# Editing a nanobody against ferrous iron transport protein A

The target is bacterial ferrous iron transport protein A.

Target sequence: MKQNDAQKKTITLEDLQPGDEAIISGYSEEIADELRLLEMGLIIGSAVRMIRRAPLGDPLQIRIRGFDLSLRRNVARGILATPTPLK

Starting nanobody, numbered sequentially along the chain: QVQLVESGGGLVQAGGSLRLSCAASGRTSSLKATGWFRQAQGKEREFVATITRSGDIAYYTNSVKGRFTISRDDATNTVYLQMNSLKPEDTAIYYCAAIVRPKGRFPPEEEAYDYWGQGTQVTVSS

Predicted starting complex, target first:
């Protein structure tokens, strides 16, 4: 328990590398309305998988709930997540 | 009111590419997102892709990921669907649709889209 808590860190989706997984934990105020507009407001608690970045590092492609999303860096910085623990 | 006009459909061989355009006119400042649906003969209309007005978020149905790219030119109020590596199963009428009033459901339903174009035929031959 304590080791798992000490290893949990809040990151953003921009911090993920291809193949990483994380659980969405929140949104910055700046992007919350846009995510709600796309009917994505139920994503908190959902697992995401980082798929790839475009060659210049923007946008990012992630997978969530069976859908692929392409997110620009400024949006990815506003989506908070907890990394999925390693074994 | 908003009018949406699709263009760029046509006949193409499998493996080929097409780019669809959706030009919006009227009270376009109210649009929040624009996307594409398609309907093959004998099937229900299905979601393809949607992009926010900012262009910062786009999402796609699984069957087109990696092959289709949606993009937006805000200066011309035009949304594009670049379709690469086309397959016969992509044959359908493609409809442009736009959202003005946000909804809190995921994934997006047809009822979330307030305006619809007339559709453009895409036919992919084998």
């Amino acid at each position: 328990m304590k080791q798992n808590d000490a290893q949990k860190k809040t990151i953003t989706l921009e911090d993920l590398q291809p193949g990483d997984e994380a659980i969405i934990s929140g949104y910055s105020e700046e992007i919350a309305d846009e995510l709600r507009l796309l009917e994505m407001g139920l994503i908190i608690g959902s697992a995401v998988r980082m798929i790839r970045r475009a060659p210049l590092g923007d946008p990012l492609q992630i997978r969530i709930r069976g859908f692929d999303l392409s997110l620009r860096r400024n949006v990815a910085r506003g989506i908070l997540a907890t990394p999925t623990p390693l074994k | 009111q908003v009018q949406l006009v699709e263009s760029g459909g046509g006949l193409v061989q499998a493996g080929g590419s097409l780019r669809l355009s959706c030009a919006a006119s009227g009270r376009t400042s109210s649009l929040k997102a624009t996307g594409w649906f398609r309907q093959a003969q004998g099937k229900e209309r299905e979601f393809v892709a949607t992009i926010t007005r900012s262009g910062d978020i786009a999402y796609y149905t699984n069957s087109v990921k990696g092959r289709f790219t949606i993009s937006r030119d805000d200066a011309t109020n035009t949304v594009y669907l670049q379709m690469n590596s086309l397959k016969p199963e992509d044959t359908a009428i493609y409809y442009c649709a736009a959202i003005v009033r946000p909804k809190g459901r995921f994934p997006p339903e047809e009822e979330a889209y307030d305006y619809w174009g007339q559709g453009t035929q895409v036919t992919v031959s084998s």

All structures and binding outcomes here are computed predictions, with no experiment behind them.

## Mutant 1

When D56I and P108L are introduced, the predicted complex is much weaker. In the starting binder, CDR2's Asp56 salt-bridges target Arg72 and hydrogen-bonds to Asn74, while CDR3's Pro108 makes no lasting contact. The mutant cannot be placed reliably. Losing those polar bonds may outweigh any relief from repulsion by nearby target Glu34. The start remains the working design.

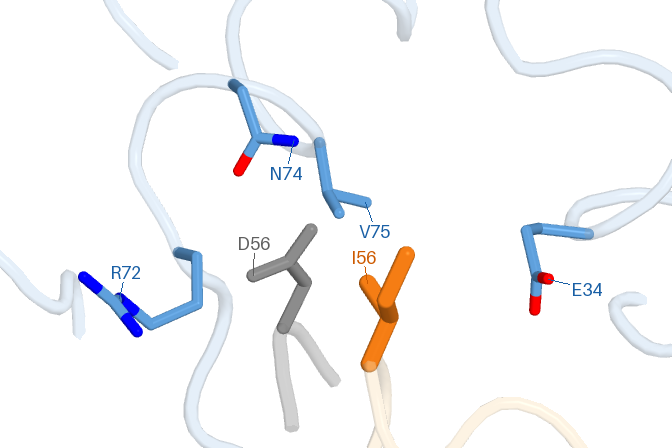
D56I beside target Glu34, Arg72 and Asn74, with the old side chain gray, the new one orange and target residues blue. Here and below, any dashes link polar atoms that lie close in one sampled model; a bond that most other predictions lack is treated as absent in the text.

## Mutant 2

The predicted verdict on T52V and F106P is poorer binding. Binder Thr52 rests against target Leu38, and binder Phe106 against target Met40, Arg65 and Phe67. No dependable arrangement emerges for the mutant, but proline probably covers less of that surface and constrains CDR3. Neither edit is kept.

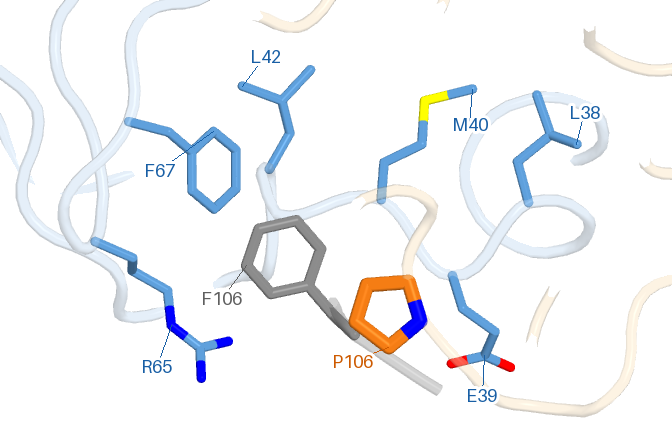
F106P with target Met40, Arg65 and Phe67.

## Mutant 3

The complex bearing S54A, A58M, P102Y and F106M is predicted to be tighter than with the working design. Binder Met58 keeps the backbone hydrogen bond to target Ser70 and adds packing against Pro59 and Ser70. In CDR3, Tyr102 reaches target Glu39, and Met106 lies against target Gly41 and Phe67. Binder Ala54 gives up serine's hydrogen bond to target Glu34.

The whole binder also shifts: its Asp56 leaves target Glu34 and Asn74 and pairs with Arg36, while its Lys32 pairs with target Glu39. Better charge matching plausibly helps, though no single edit can be credited. All four enter the working design.

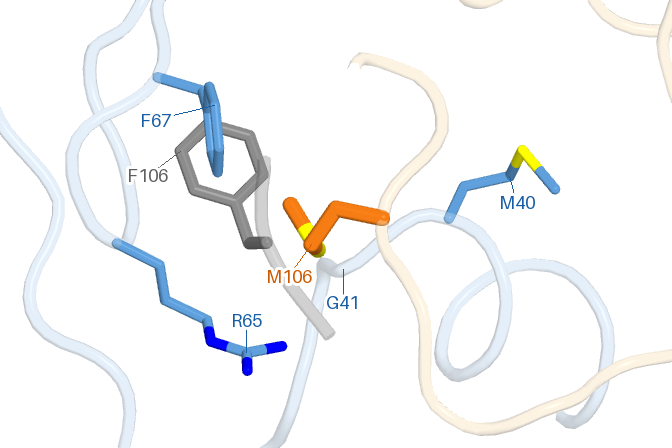
F106M near target Met40, Gly41 and Phe67, with the old binder laid onto the new pose.

## Mutant 4

D56Y with Y59T is expected to make a far worse binder. Binder Asp56 now bridges to target Arg36, and binder Tyr59 hydrogen-bonds to the backbone of target Met40 while touching Leu69. The mutant's placement is uncertain, but tyrosine lacks aspartate's charge and threonine is probably too short to reach that backbone.

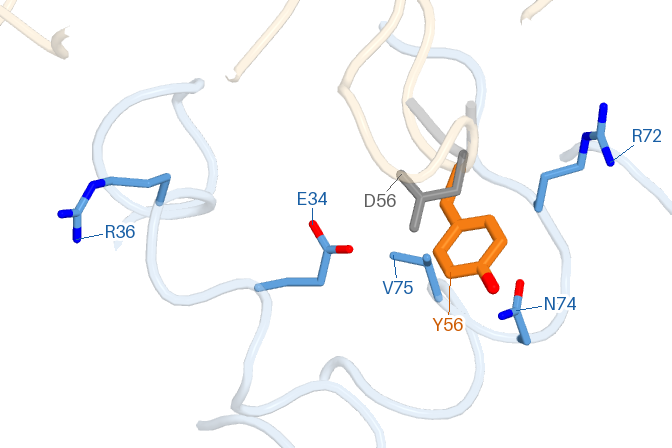
D56Y among target Arg36, Arg72 and Val75.

## Mutant 5

The computed effect of A33V, D56E, Y102F and P108A is a large drop in target engagement. In the working design, Ala33 grazes target Met40, Tyr102 meets target Glu39 and Pro108 meets target Phe67. Glutamate preserves the charge at binder position 56, so length may matter there too, but four edits and no trustworthy structure leave the cause open.

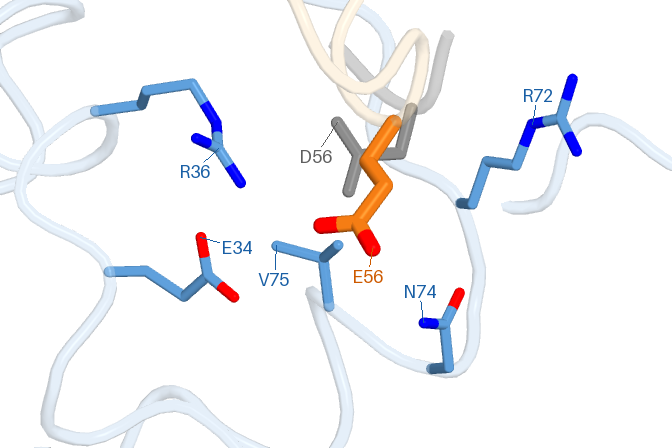
D56E with target Glu34, Arg36 and Arg72.

## Mutant 6

Applied to the working design, Y102F and M106L are predicted to favor binding. Binder Phe102 still lies against target Glu39, so that contact needs no hydroxyl. Binder Leu106 keeps target Gly41 and trades Phe67 for Met40, and framework Tyr60 gains a backbone hydrogen bond to target Asp68. Leucine may fit this largely nonpolar patch better, although the edits are not separated. Both are carried forward.

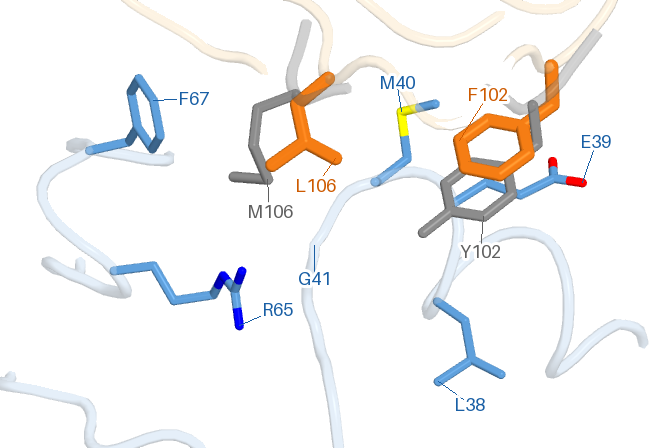
M106L and Y102F beside target Glu39, Met40, Gly41 and Phe67.

## Mutant 7

With T52D and F102Y introduced, the modelled complex is tighter. Binder Asp52 retains threonine's packing against target Met40 and adds a salt bridge to Arg36, which is already paired with binder Asp56. Binder Tyr102 covers target Leu38 as well as Glu39.

The binder's Lys32, Ala33 and Ala54 settle against target Glu39, Met40 and Arg36 respectively, though its Ile57 loses target Leu71 and its Tyr60 loses the backbone bond. A second carboxylate on the arginine is the likeliest source of the gain. This pair joins the working design.

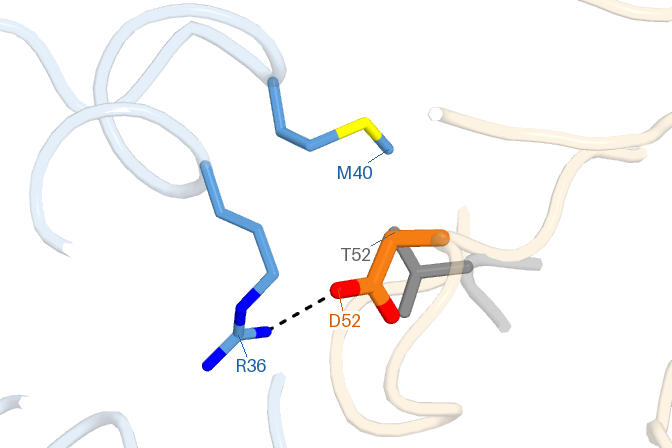
T52D with target Arg36 and Met40.

## Mutant 8

For Y59V and E109M, the prediction is weaker binding. Binder Val59 still touches target Phe67 and Leu69, but loses both the packing and the hydrogen bond that tyrosine makes with Met40. Binder Glu109 only brushes target Phe67, and methionine finds no stable partner, so I suspect position 59. The working design stands.

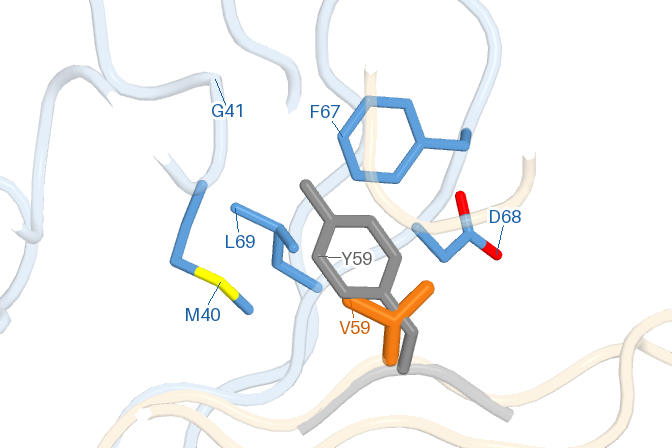
Y59V near target Met40, Phe67 and Leu69.

## Mutant 9

The binder bearing Y102S and R105G is predicted to form a looser complex. Its Ser102 hydrogen-bonds to target Glu39 but gives up the ring's packing against Leu38 and Glu39, suggesting that coverage matters more than a polar bond here. Binder Arg105 has only a glancing contact with target Glu39, which glycine loses.

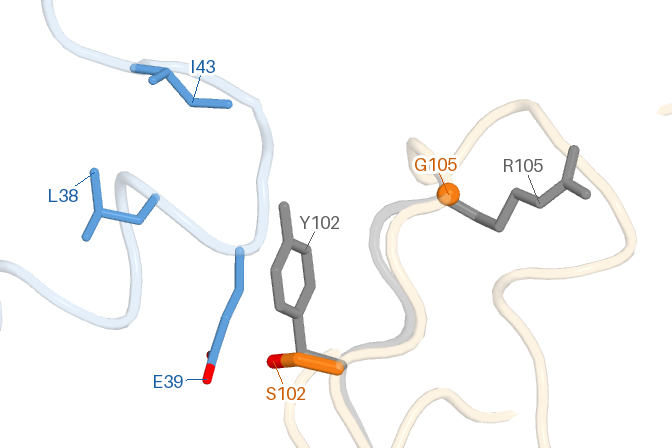
Y102S and R105G with target Leu38, Glu39 and Ile43.

## Mutant 10

K32H, D56M, Y102K and P108I together give a far worse predicted binder. Its Met56 keeps the backbone bond to target Arg72 but cannot salt-bridge Arg36, and its His32 offers target Glu39 a hydrogen bond in place of lysine's salt bridge. Binder Lys102 loses target Leu38, while binder Ile108 still meets target Phe67. The lost charge pairs probably account for much of the drop.

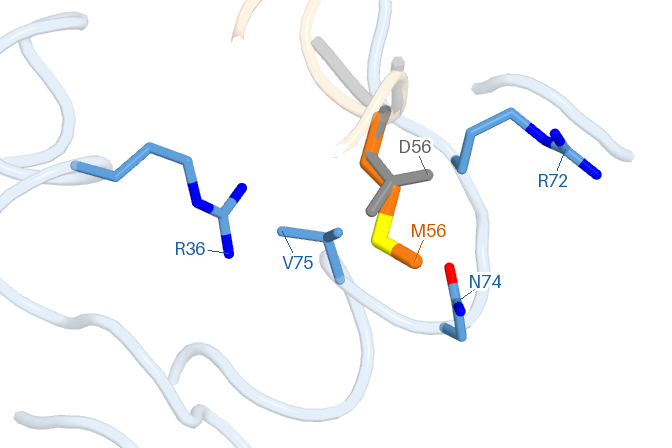
D56M among target Arg36, Arg72, Asn74 and Val75.

## Mutant 11

Modelled engagement falls sharply with D52N, A54Y, I57P and P108G, and the mutant has no credible docking. In the working design, Asp52 and Ala54 flank target Arg36, and Ile57 lies against target Met40, Leu42 and Val75. Removing the charge, crowding the arginine or distorting CDR2 could each hurt, as could losing binder Pro108's contact with target Phe67.

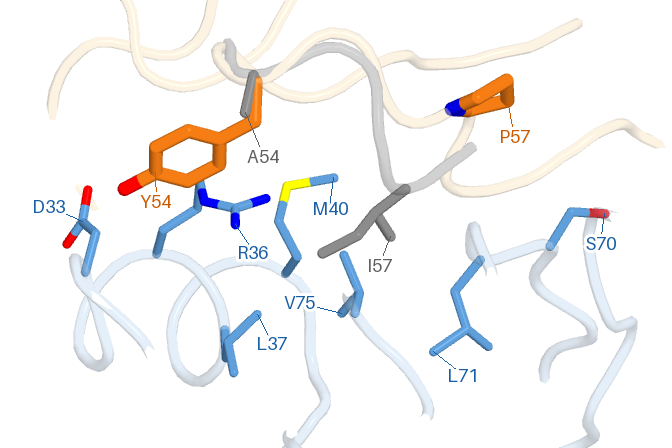
I57P and A54Y near target Arg36, Met40 and Val75, with the mutant laid onto the earlier design's pose.

## Mutant 12

Made in the working design, D52F, G55T, Y59H and P107F are predicted to disfavor binding strongly. Binder Asp52, Tyr59 and Pro107 all touch target Met40, while binder Gly55 skims target Arg72. The new contacts are unresolved, but the phenylalanines may crowd that methionine, and the one at position 52 cannot salt-bridge target Arg36.

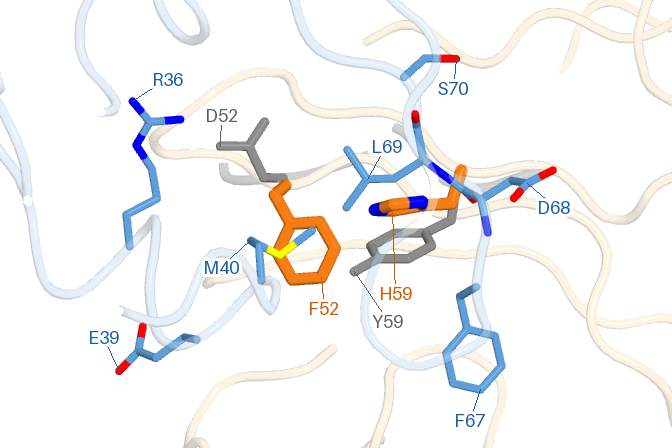
Y59H and D52F near target Arg36, Met40 and Phe67, with the mutant laid onto the earlier design's pose.

## Mutant 13

When D52T and A54S restore two starting residues, the predicted complex is much weaker. Binder Thr52 keeps target Met40 but loses the salt bridge to Arg36, and binder Ser54 no longer holds against that arginine. Elsewhere, the binder's Tyr59 and Tyr102 lose packing with target Met40 and Leu38 respectively. I infer that gripping the arginine helps seat the neighbouring contacts.

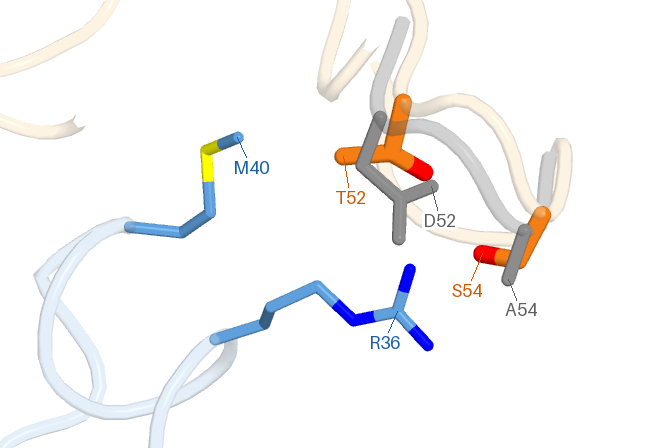
D52T and A54S beside target Arg36 and Met40.

## Mutant 14

The computed verdict on Y59I and Y102R is worse binding. Binder Ile59 preserves packing against target Met40, Phe67 and Leu69, but has no hydroxyl for the Met40 backbone. Binder Arg102 gains a salt bridge to target Glu39 and loses Leu38. The added charge pair apparently does not repay what the two tyrosines provide.

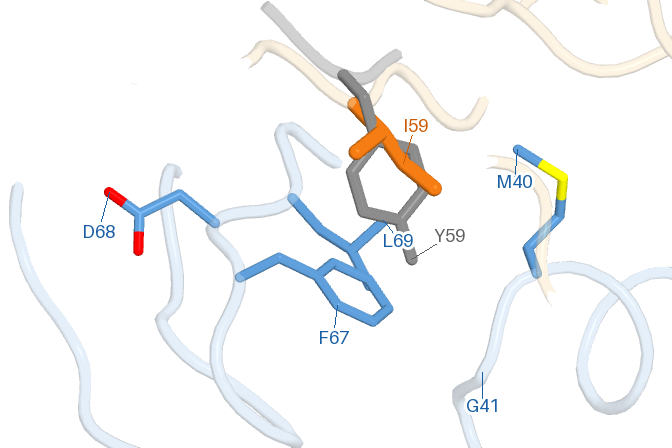
Y59I with target Met40, Phe67 and Leu69.

## Mutant 15

The complex carrying A54V, I57L, Y59F and L106I is expected to be looser than the working design's. Binder Val54 still meets target Arg36, binder Leu57 exchanges target Val75 for Leu69 and Leu71, and binder Ile106 adds target Arg65 to leucine's current contact, Phe67. Binder Phe59 keeps the ring's packing but loses the hydrogen bond to target Met40. That points to the hydroxyl, without isolating it.

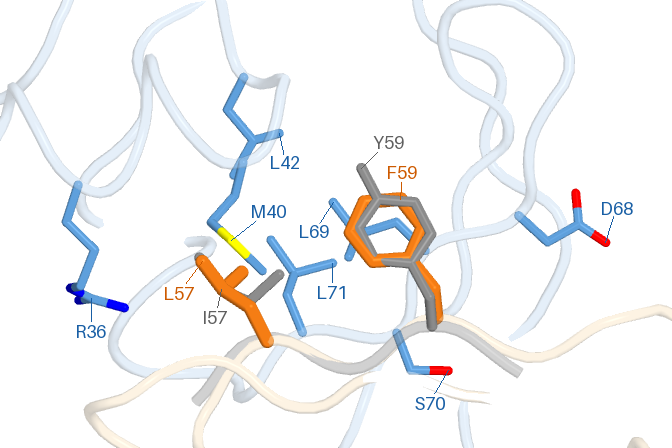
I57L and Y59F among target Met40, Leu42, Leu69 and Leu71.

## Mutant 16

A54S, M58A, R101K and Y102P make a poorer binder in the prediction. Its Ala58 keeps the backbone bond to target Ser70 but loses packing against Pro59 and Ser70. Binder Pro102 lets go of target Leu38 and Glu39, and binder Ser54 only grazes target Arg36. Binder position 101 has no consistent contact either way, so lost packing seems the likely cost.

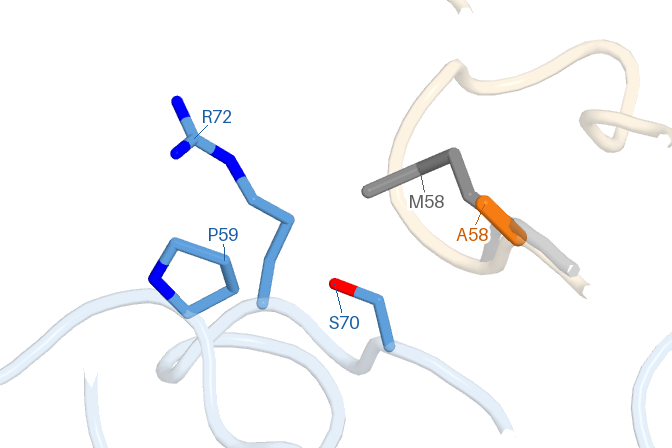
M58A beside target Pro59, Ser70 and Arg72.

## Mutant 17

The predicted effect of I57V, Y59K, P108Y and E109F is greatly reduced engagement, with no reliable binding geometry. Binder Ile57 and Tyr59 normally cover the nonpolar surface around target Met40, where a shorter side chain and a charged one probably fit poorly. The new CDR3 rings might also crowd target Phe67, which binder Pro108 rests on and binder Glu109 skims.

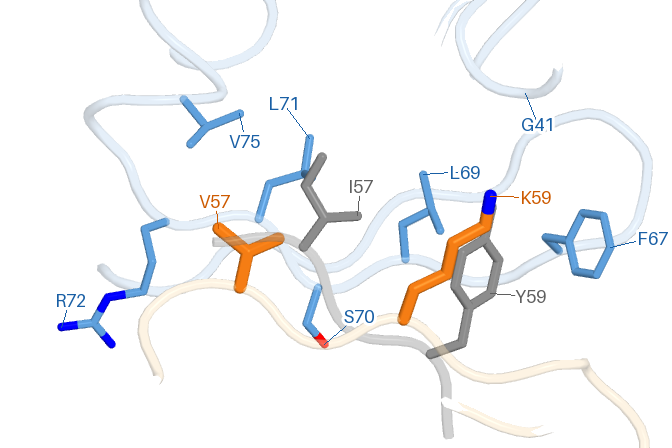
I57V and Y59K with target Phe67, Leu69, Leu71 and Val75.

## Mutant 18

Applied together, A33G, D52L, G55R and Y59L strongly disfavor predicted binding. Binder Ala33, Asp52 and Tyr59 all border target Met40, and the replacements cannot supply the salt bridge to Arg36 or the hydroxyl bond to Met40. Binder Arg55 might also repel target Arg72, though the mutant is too poorly placed to tell.

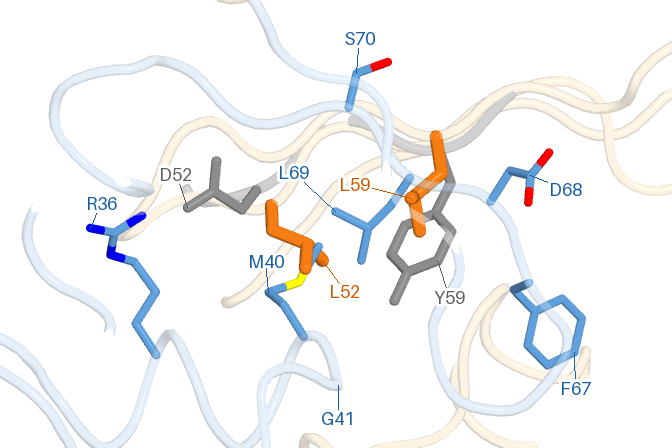
Y59L and D52L near target Arg36, Met40 and Leu69, with the mutant laid onto the earlier design's pose.

## Mutant 19

When D56Q and Y59L are introduced, the modelled complex is much weaker. Binder Gln56 keeps its backbone bond to target Arg72, but the salt bridge to Arg36 becomes a hydrogen bond. Binder Leu59 lies against target Phe67, Asp68 and Leu69 and loses Met40 altogether. Weakening both anchors plausibly explains the size of the drop, and neither edit is kept.

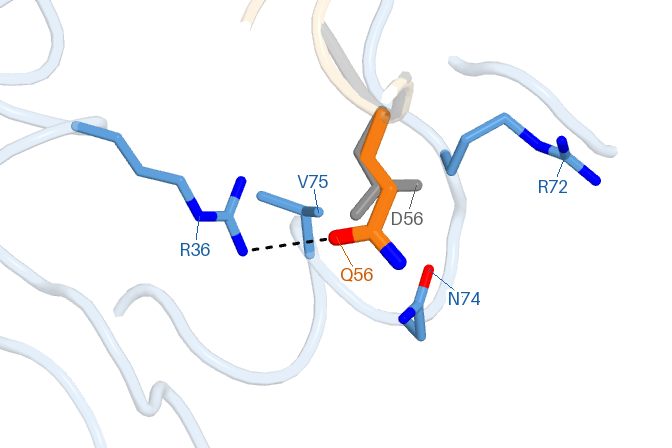
D56Q with target Arg36, Arg72 and Val75.

## What the predictions favor

The best design is mutant 7, predicted to bind far better than the start, with a confidently modelled interface. It carries T52D, S54A, A58M, P102Y and F106L.

Final sequence: QVQLVESGGGLVQAGGSLRLSCAASGRTSSLKATGWFRQAQGKEREFVATIDRAGDIMYYTNSVKGRFTISRDDATNTVYLQMNSLKPEDTAIYYCAAIVRYKGRLPPEEEAYDYWGQGTQVTVSS

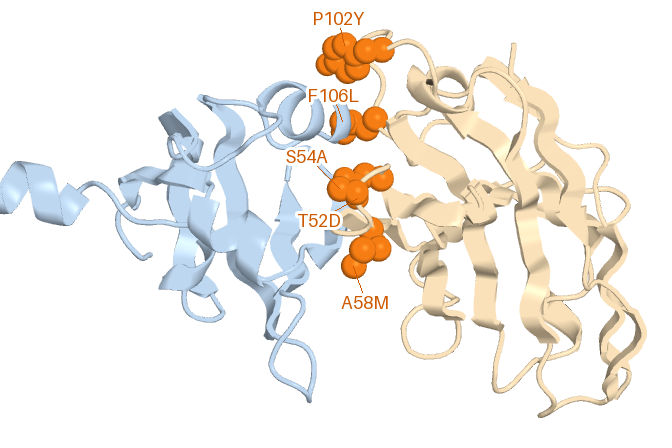
The whole final complex, with the target pale blue, the binder pale orange and side chains that differ from the start as orange spheres.

The predictions favor matched charges around a nonpolar centre, although every mutant combines edits and each positional preference is an inference. Target Arg36 is best served by binder aspartates at 52 and 56, with a small alanine at 54. Binder Lys32 and Lys65 pair with target Glu39 and Asp68.

At the centre, target Met40 is enclosed by binder Ala33, Asp52, Ile57, Tyr59 and Pro107. Tyrosine suits position 59 because it both hydrogen-bonds to that methionine's backbone and covers target Phe67 and Leu69. Around this core, the models favor methionine at binder position 58 against target Pro59 and Ser70, an aromatic ring at 102 over target Leu38 and Glu39, and binder Leu106 and Pro108 against target Phe67.

The changes to avoid are neutralizing either aspartate, replacing binder Tyr59 even with a side chain that packs similarly, and trading the ring at 102 for a small or charged residue.